Client: The target is ribosome-binding factor A, from the Terrabacteria group: MSIKTERLANLLVKEISSILMTEIKDEDIKFVTITHLDLSSDLSYAKVYCTVLNDENRDKCIHDLNGAKGFIRSELMKRKLEMRKIPELNFVFDESIDYGNKIEKIIKEIHEND

My starting nanobody is: QVQLQESGGGLVQAGGSLKLSCTASGLNFRILRMGWFRQIARKKREFVASILWDGGLTNYLDSVKGRFIISRDDAKNTLYLQMNSLKPEDTAVYYCAATVQYIIGGRPYYGTYWGQGTQVTVSS

Computed backbone of the complex, before any changes:
């Protein structure tokens, strides 16, 4: 992503996080955390990466988020962000949480072998 | 890995107050979000409050709004829950939760963690 697109992606992460915390009443998504967002260069599409606390509810949480994406996009439009258009949203689970756990294990093994 | 340690639970009379703390410790991490959940006996763990670490935006369960105040101390990686006007129905094991970011070799990785829980008992 370009520097300009990165700035807009970070703005979207902040604004979507706010909407999820303040405007959504679904108990399953109250502690969903957005880790990063991939924004297309033409601003038409955003892939929103998320983590959940209860892995057993992962699929339900992502399904609920995507069911609410129209409402979330509507709330973004009300905020009158400095963007020429608001992208369509697609929420996905952030698989990098598995990589983080693997790297913690490697770090632990290094410390144990020192 | 990050470890979360809760403290501050105990027995208190209805109408009283308690302040819970949760400290995150570990290597090479920054906190993205922390929050409190509670588990009332034989029920599902329920959300109580959360805070986005950058900017400090908060959210609360409707039944605790105005009575509970979530806050943080960035320097200590510590989350707080000030619980006022406590009711017997607030009796539960309270759990701290966190989502963190790891920066290893300039790349971000993420982890989600729970604390061990601290008992809060509110007597009538």
């Amino acid at each position: 992503m370009s520097i300009k697109t990165e700035r807009l992606a970070n703005l979207l992460v902040k604004e979507i996080s706010s909407i999820l915390m303040t405007e959504i009443k679904d108990e399953d998504i109250k502690f969903v955390t957005i880790t990063h967002l991939d924004l297309s260069s033409d601003l038409s599409y955003a892939k929103v990466y998320c983590t959940v606390l209860n892995d057993e509810n992962r699929d339900k949480c992502i399904h609920d988020l995507n069911g609410a994406k129209g409402f979330i996009r509507s709330e973004l439009m009300k905020r009158k962000l400095e963007m020429r258009k608001i992208p369509e949203l697609n929420f996905v689970f952030d698989e990098s949480i598995d990589y983080g756990n693997k790297i913690e294990k490697i770090i632990k093994e290094i410390h144990e072998n020192d | 890995q990050v470890q979360l340690q809760e403290s501050g639970g105990g027995l208190v009379q209805a109408g009283g107050s308690l302040k819970l703390s949760c400290t995150a410790s570990g290597l090479n991490f920054r906190i993205l979000r922390m929050g409190w959940f509670r588990q009332i006996a034989r029920k599902k763990r329920e959300f109580v409050a959360s805070i986005l670490w950058d900017g400090g935006l908060t959210n609360y369960l409707d039944s605790v709004k105005g009575r509970f105040i979530i806050s943080r101390d960035d320097a200590k990686n510590t989350l707080y829950l000030q619980m006022n006007s406590l009711k017997p129905e607030d009796t539960a094991v309270y759990y701290c939760a966190a989502t963190v970011q790891y920066i290893i070799g300039g790349r971000p990785y993420y982890g989600t963690y729970w604390g061990q829980g601290t008992q809060v008992t509110v007597s009538s």

Where does it sit?

Consultant: Numbering each chain sequentially, it covers the target's helical S18 and M21, a stretch from K30 to T35, the loop around L53, and the helix beginning at S96. All structures here are models, so every binding effect is a prediction, not a measurement.

Client: The first round swaps G to L at position 35, in CDR1, where glycine grazes target F31. Is the variant a stronger binder?

Consultant: No, it's predicted to be weaker, with no reliable pose. There may be too little room for leucine beside that ring.

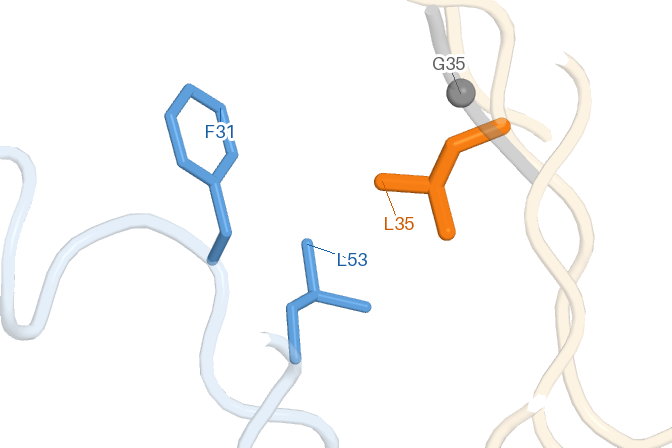
G to L at position 35 near target F31 and L53, with the old side chain gray, the new orange and target residues blue. Each close-up shows one of several predicted models, with close polar atoms joined by dashes; some don't hold up in repeat predictions, and the text doesn't count them.

Client: Next come L to T at position 27 and Y to R at position 110. Leucine brushes target I107 and H111; tyrosine rests on target T35 and hydrogen-bonds to its backbone. I need to at least match the start. Does this clear that bar?

Consultant: No, the prediction falls far short, and the placement is uncertain. Losing the tyrosine's contacts could matter, but the swaps can't be separated.

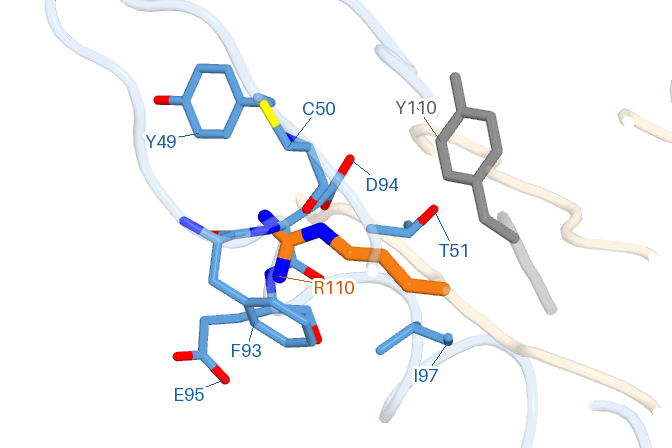
Y to R at position 110, laid onto the earlier pose, near target T51, D94 and I97.

Client: Take L to H at position 57, A to V at position 97 and Y to L at position 110. The originals touch target S18 and M21, F31 and L53, and T35, respectively. Could this cost some grip?

Consultant: Yes, the modelled grip loosens greatly, leaving no trustworthy pose. Three contact sites change together, so the cause is unclear.

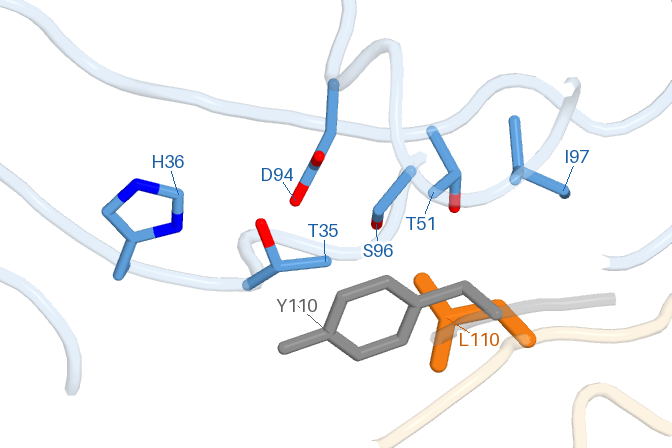
Y to L at position 110, near target T35, H36 and T51.

Client: In CDR3, try G to P at position 111 and T to N at position 112. Glycine skims target I97, and threonine lies against target L53. Any binding benefit?

Consultant: Yes, a predicted benefit, making this the best design so far. Binder N112 keeps L53 and hydrogen-bonds to the target's V52 backbone, while P111 grazes target I97 and E104. Binder Y109 leaves target I103, gaining S96 and a hydrogen bond to E104. Proline may stiffen the loop while the amide anchors it, though neither is tested alone.

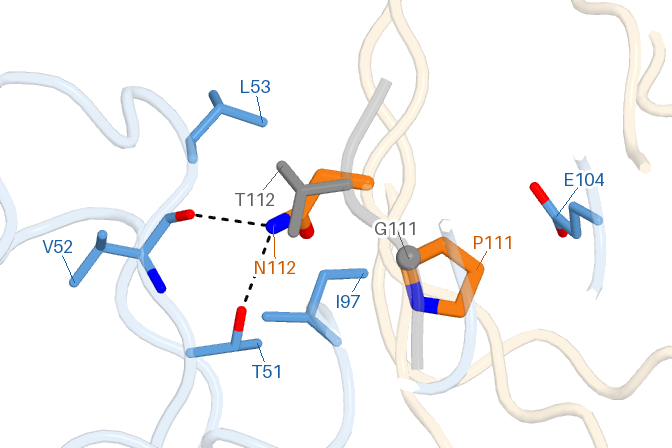
G to P at position 111 and T to N at position 112, near target V52, L53, I97 and E104.

Client: Building on that, consider R to Q at position 33. Arginine leans on target F31 and hydrogen-bonds to the K30 and V32 backbone. True or false: this would cost some binding.

Consultant: False; it gains predicted binding, and we keep it. Glutamine retains F31 and the V32 bond, trading the K30 bond for one to target T33. Binder L52 also picks up target S17. A shorter, neutral side chain that both donates and accepts hydrogen bonds seems to fit better.

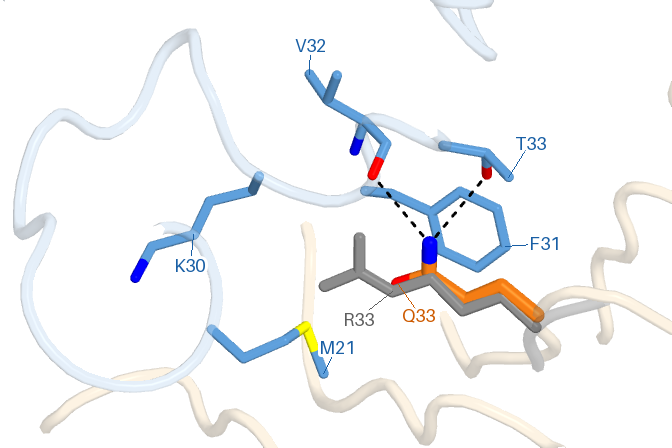
R to Q at position 33, near target K30, F31, V32 and T33.

Client: That CDR2 leucine now touches target S17 and M21. Is L to W at position 52 a gain-of-affinity swap?

Consultant: No, it sharply reduces predicted affinity. Tryptophan keeps M21 but loses S17, probably because it is too bulky to settle against the helix.

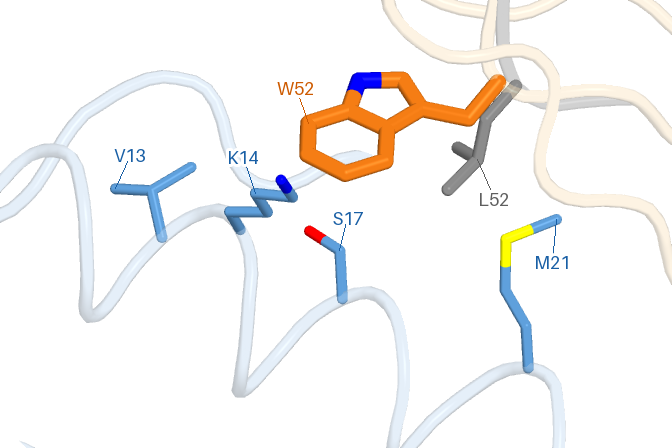
L to W at position 52, near target S17 and M21.

Client: Now G to S at position 55, L to I at position 57 and Y to E at position 102. Glycine has no lasting contact, leucine touches target S18, and tyrosine brushes target E104. Is this variant stronger?

Consultant: Yes, it's predicted to be stronger, so all three carry forward. Binder I57 reaches both S18 and M21 on the target, while S55 and E102 make no consistent contact. Isoleucine's branched shape may suit the methionine, but the credit stays with the group.

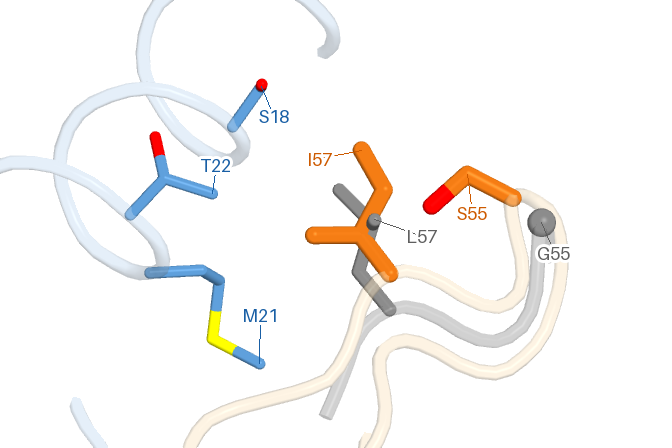
L to I at position 57 and G to S at position 55, near target S18, M21 and T22.

Client: What about Q to R at position 33 with N to D at position 112? Glutamine holds target F31, V32 and T33; asparagine holds target V52 and L53. Does that at least match the best design so far?

Consultant: No, it falls well short in the prediction. Arginine bonds to the target's K30 and V32 backbone but loses F31 and T33. Aspartate keeps L53 and loses the V52 bond, plausibly because it lacks asparagine's hydrogen-bond donor. CDR3 also loses target I97 and Y99.

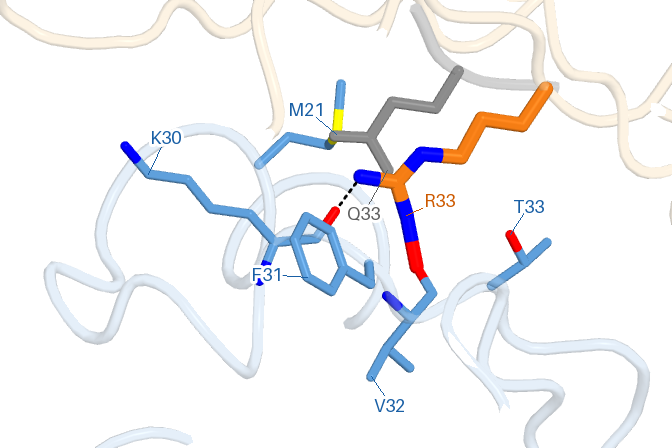
Q to R at position 33, near target K30, F31, V32 and T33.

Client: Binder S50 sits against target F31. Could S to F at position 50 weaken the grip?

Consultant: Yes, the computed grip loosens greatly. Phenylalanine touches target M21, F31 and L53, and other contacts appear too. But binder Q33 loses F31 and its V32 bond, and binder F47 loses target K30. The ring apparently crowds out useful neighbours.

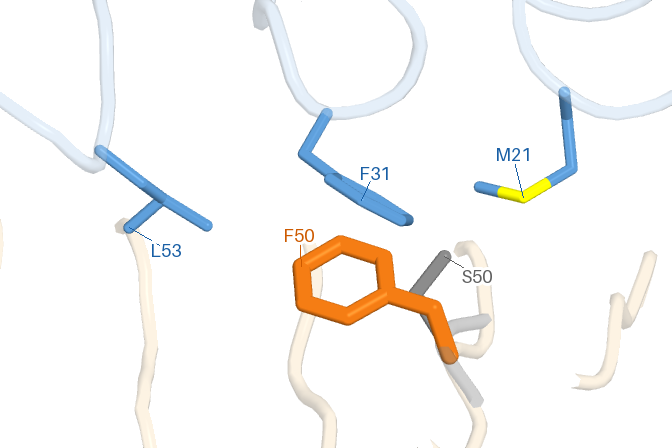
S to F at position 50, near target M21, F31 and L53.

Client: Any benefit from T to N at position 58 with Y to L at position 110? Threonine just brushes target M21, and tyrosine rests on target T35.

Consultant: None. It's a large predicted liability. Both new residues keep those contacts, yet binder I104 loses target I103, and binder Y109 loses target S96 and I97. The tyrosine may brace CDR3 against that helix, though position 58 could contribute.

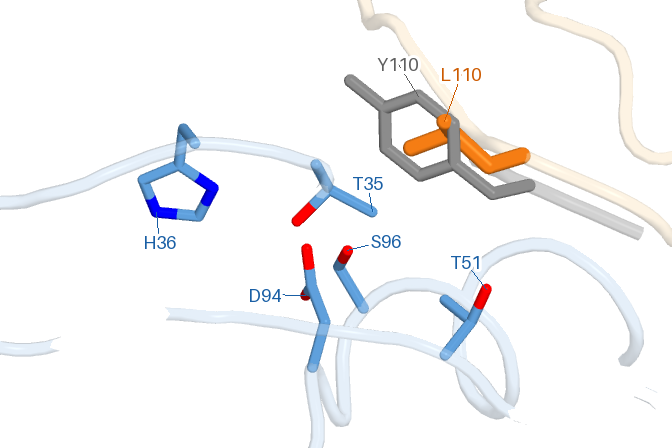
Y to L at position 110, near target T35, H36 and T51.

Client: Binder N59 lies against target M21. True or false: N to T at position 59 would cost some binding.

Consultant: False; predicted binding is retained. Threonine keeps M21 and hydrogen-bonds to its backbone, while binder T99 loses its bond to target T33. Those may cancel, and we stay with asparagine.

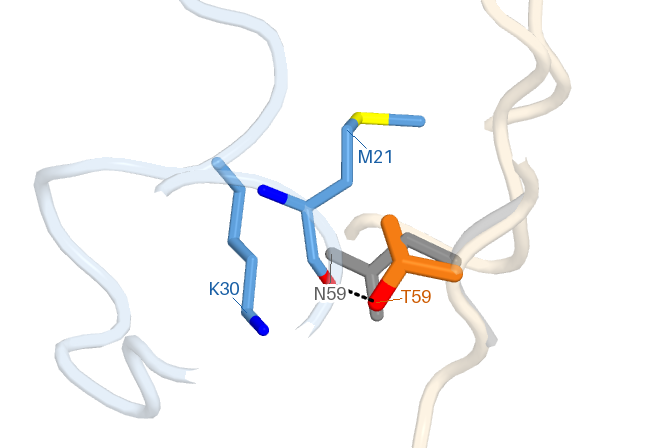
N to T at position 59, near target M21 and K30.

Client: Next, P to K at position 108 and Y to R at position 109. Proline grazes target S96; tyrosine covers target S96, I97 and G100 and hydrogen-bonds to E104. Does the pair gain affinity?

Consultant: No, predicted affinity is about unchanged, and neither is kept. Lysine grazes S96, arginine retains only S96, and neighbouring binder residues lose target Y99 and I103. The contacts don't explain why this costs so little.

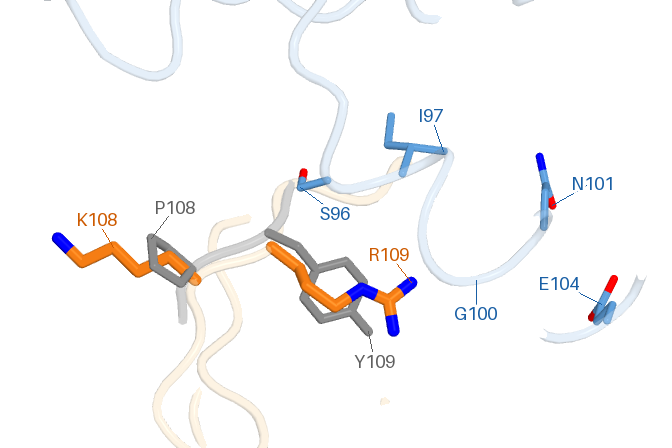
P to K at position 108 and Y to R at position 109, near target S96, I97, G100 and E104.

Client: Try T to Y at position 99 and P to A at position 111. Threonine sits against target T33 and hydrogen-bonds to it; proline skims target I97. Is this a stronger binder?

Consultant: No, it's predicted to be far weaker, with no dependable pose. Tyrosine may overfill the space by T33, and alanine may relax the loop.

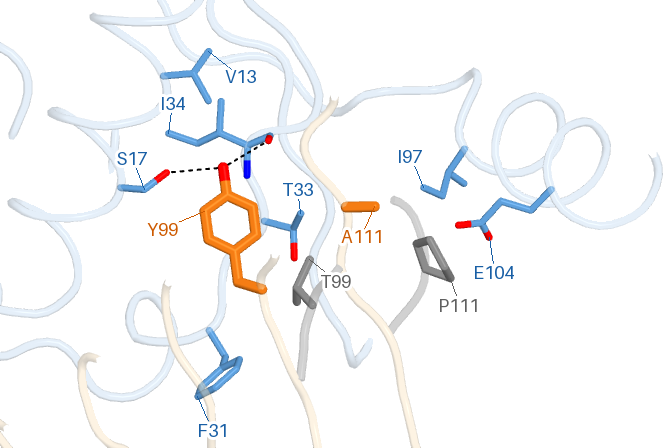
T to Y at position 99 and P to A at position 111, near target F31, T33 and I97.

Client: Now T to D at position 58, which brushes target M21, and Y to G at position 110, which rests on target T35. Does this meet the bar of the best design so far?

Consultant: No, the prediction falls short. Aspartate still brushes M21, glycine only grazes target T35 and T51, and binder R107 loses target Y99. Again the ring's support may be missed, though it never changes alone.

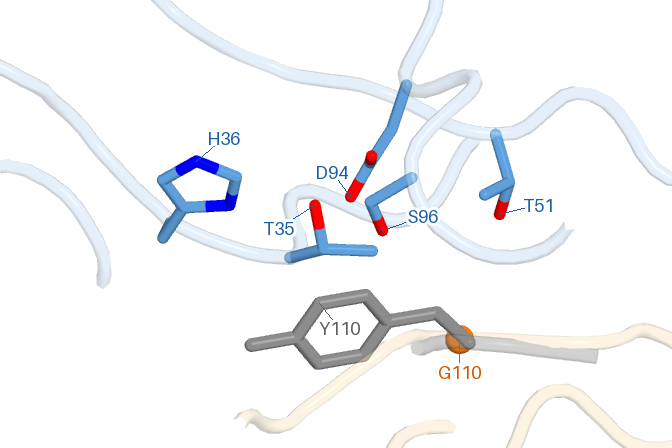
Y to G at position 110, near target T35, H36 and T51.

Client: Take Q to R at position 33, T to D at position 99 and I to R at position 104. Glutamine holds target F31, V32 and T33, threonine bonds to T33, and isoleucine touches target I103. Could the grip suffer?

Consultant: Yes, the modelled grip loosens greatly, and the pose shifts. Binder R33 bonds to target K30, V32 and T33 but leaves F31. Binder D99 bonds to target T33 and T51 and touches L53, while R104 makes no lasting contact. Binder S50 loses target F31, and Y109 loses target I97 and E104. The added hydrogen bonds seemingly can't repay the lost packing.

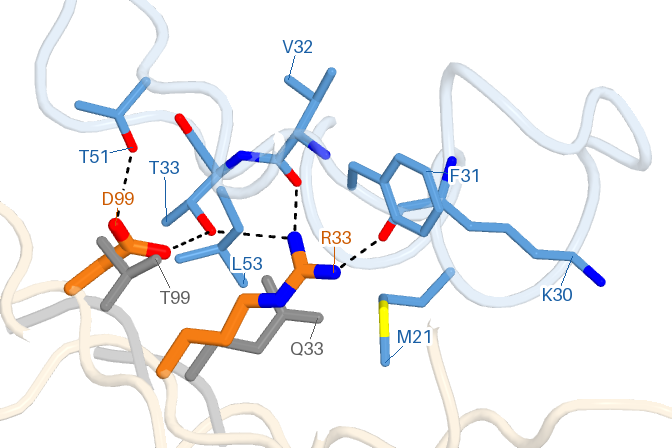
Q to R at position 33 and T to D at position 99, near target F31, T33, T51 and L53.

Client: Any benefit from Q to R at position 33, P to G at position 111 and N to H at position 112? The originals touch target F31, V32 and T33, then I97, then V52 and L53.

Consultant: None; it's a major predicted liability. Arginine touches target M21 and F31 and bonds to K30 and V32, but loses T33. Glycine skims I97, and histidine keeps the V52 bond while touching V52, L53 and I97. Elsewhere, binder T99 loses its T33 bond, and CDR3 loses target S96 and Y99. Arginine or a floppier loop could be responsible.

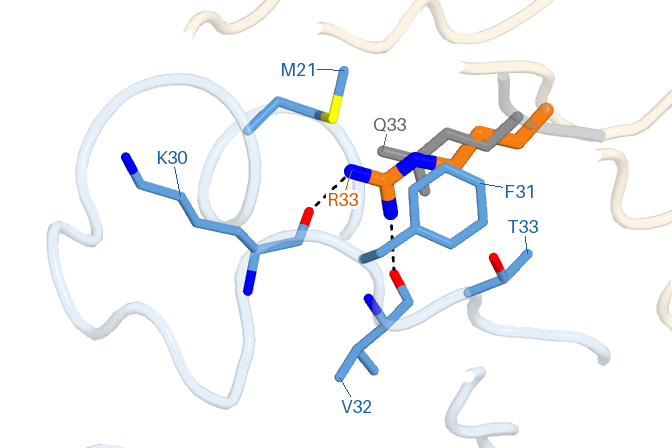
Q to R at position 33, near target M21, K30, F31 and V32.

Client: Which design comes out best overall?

Consultant: The one from round seven, predicted to bind far better than the start, with a confidently modelled interface. It carries Q33, S55, I57, E102, P111 and N112: QVQLQESGGGLVQAGGSLKLSCTASGLNFRILQMGWFRQIARKKREFVASILWDSGITNYLDSVKGRFIISRDDAKNTLYLQMNSLKPEDTAVYYCAATVQEIIGGRPYYPNYWGQGTQVTVSS

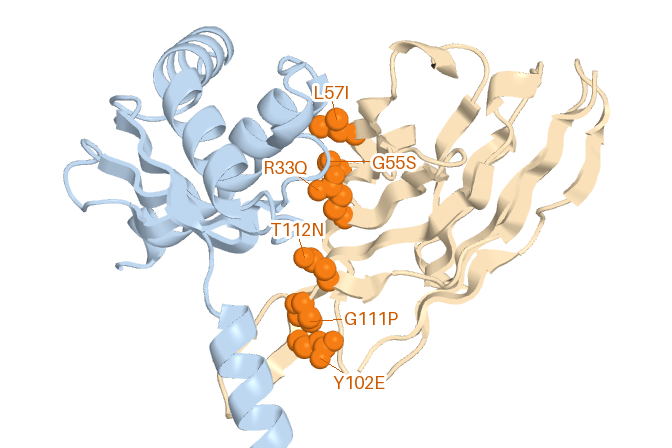
The final complex, target pale blue and binder pale orange, with changed side chains as orange spheres.

Client: So what does this target want?

Consultant: The predictions favor nonpolar cover for target F31 and L53, supplied by binder F37, F47, A97 and W114, with small residues at binder positions 35 and 50. Around target M21, they favor medium aliphatic side chains at 52 and 57, and accept asparagine or threonine at 59.

Glutamine at binder position 33, bonding to target V32 and T33, is the one gain isolated to a single swap. Binder T99, Y110, P111 and N112 are also favored, though the evidence comes from combined swaps. Binder Y109 makes broad contact but appears replaceable, at least alongside K108.

Avoid large rings at binder positions 50 and 52, leucine at 35 and arginine at 33, and be wary of replacing Y110. In these models, extra contacts mean little if they displace the existing fit.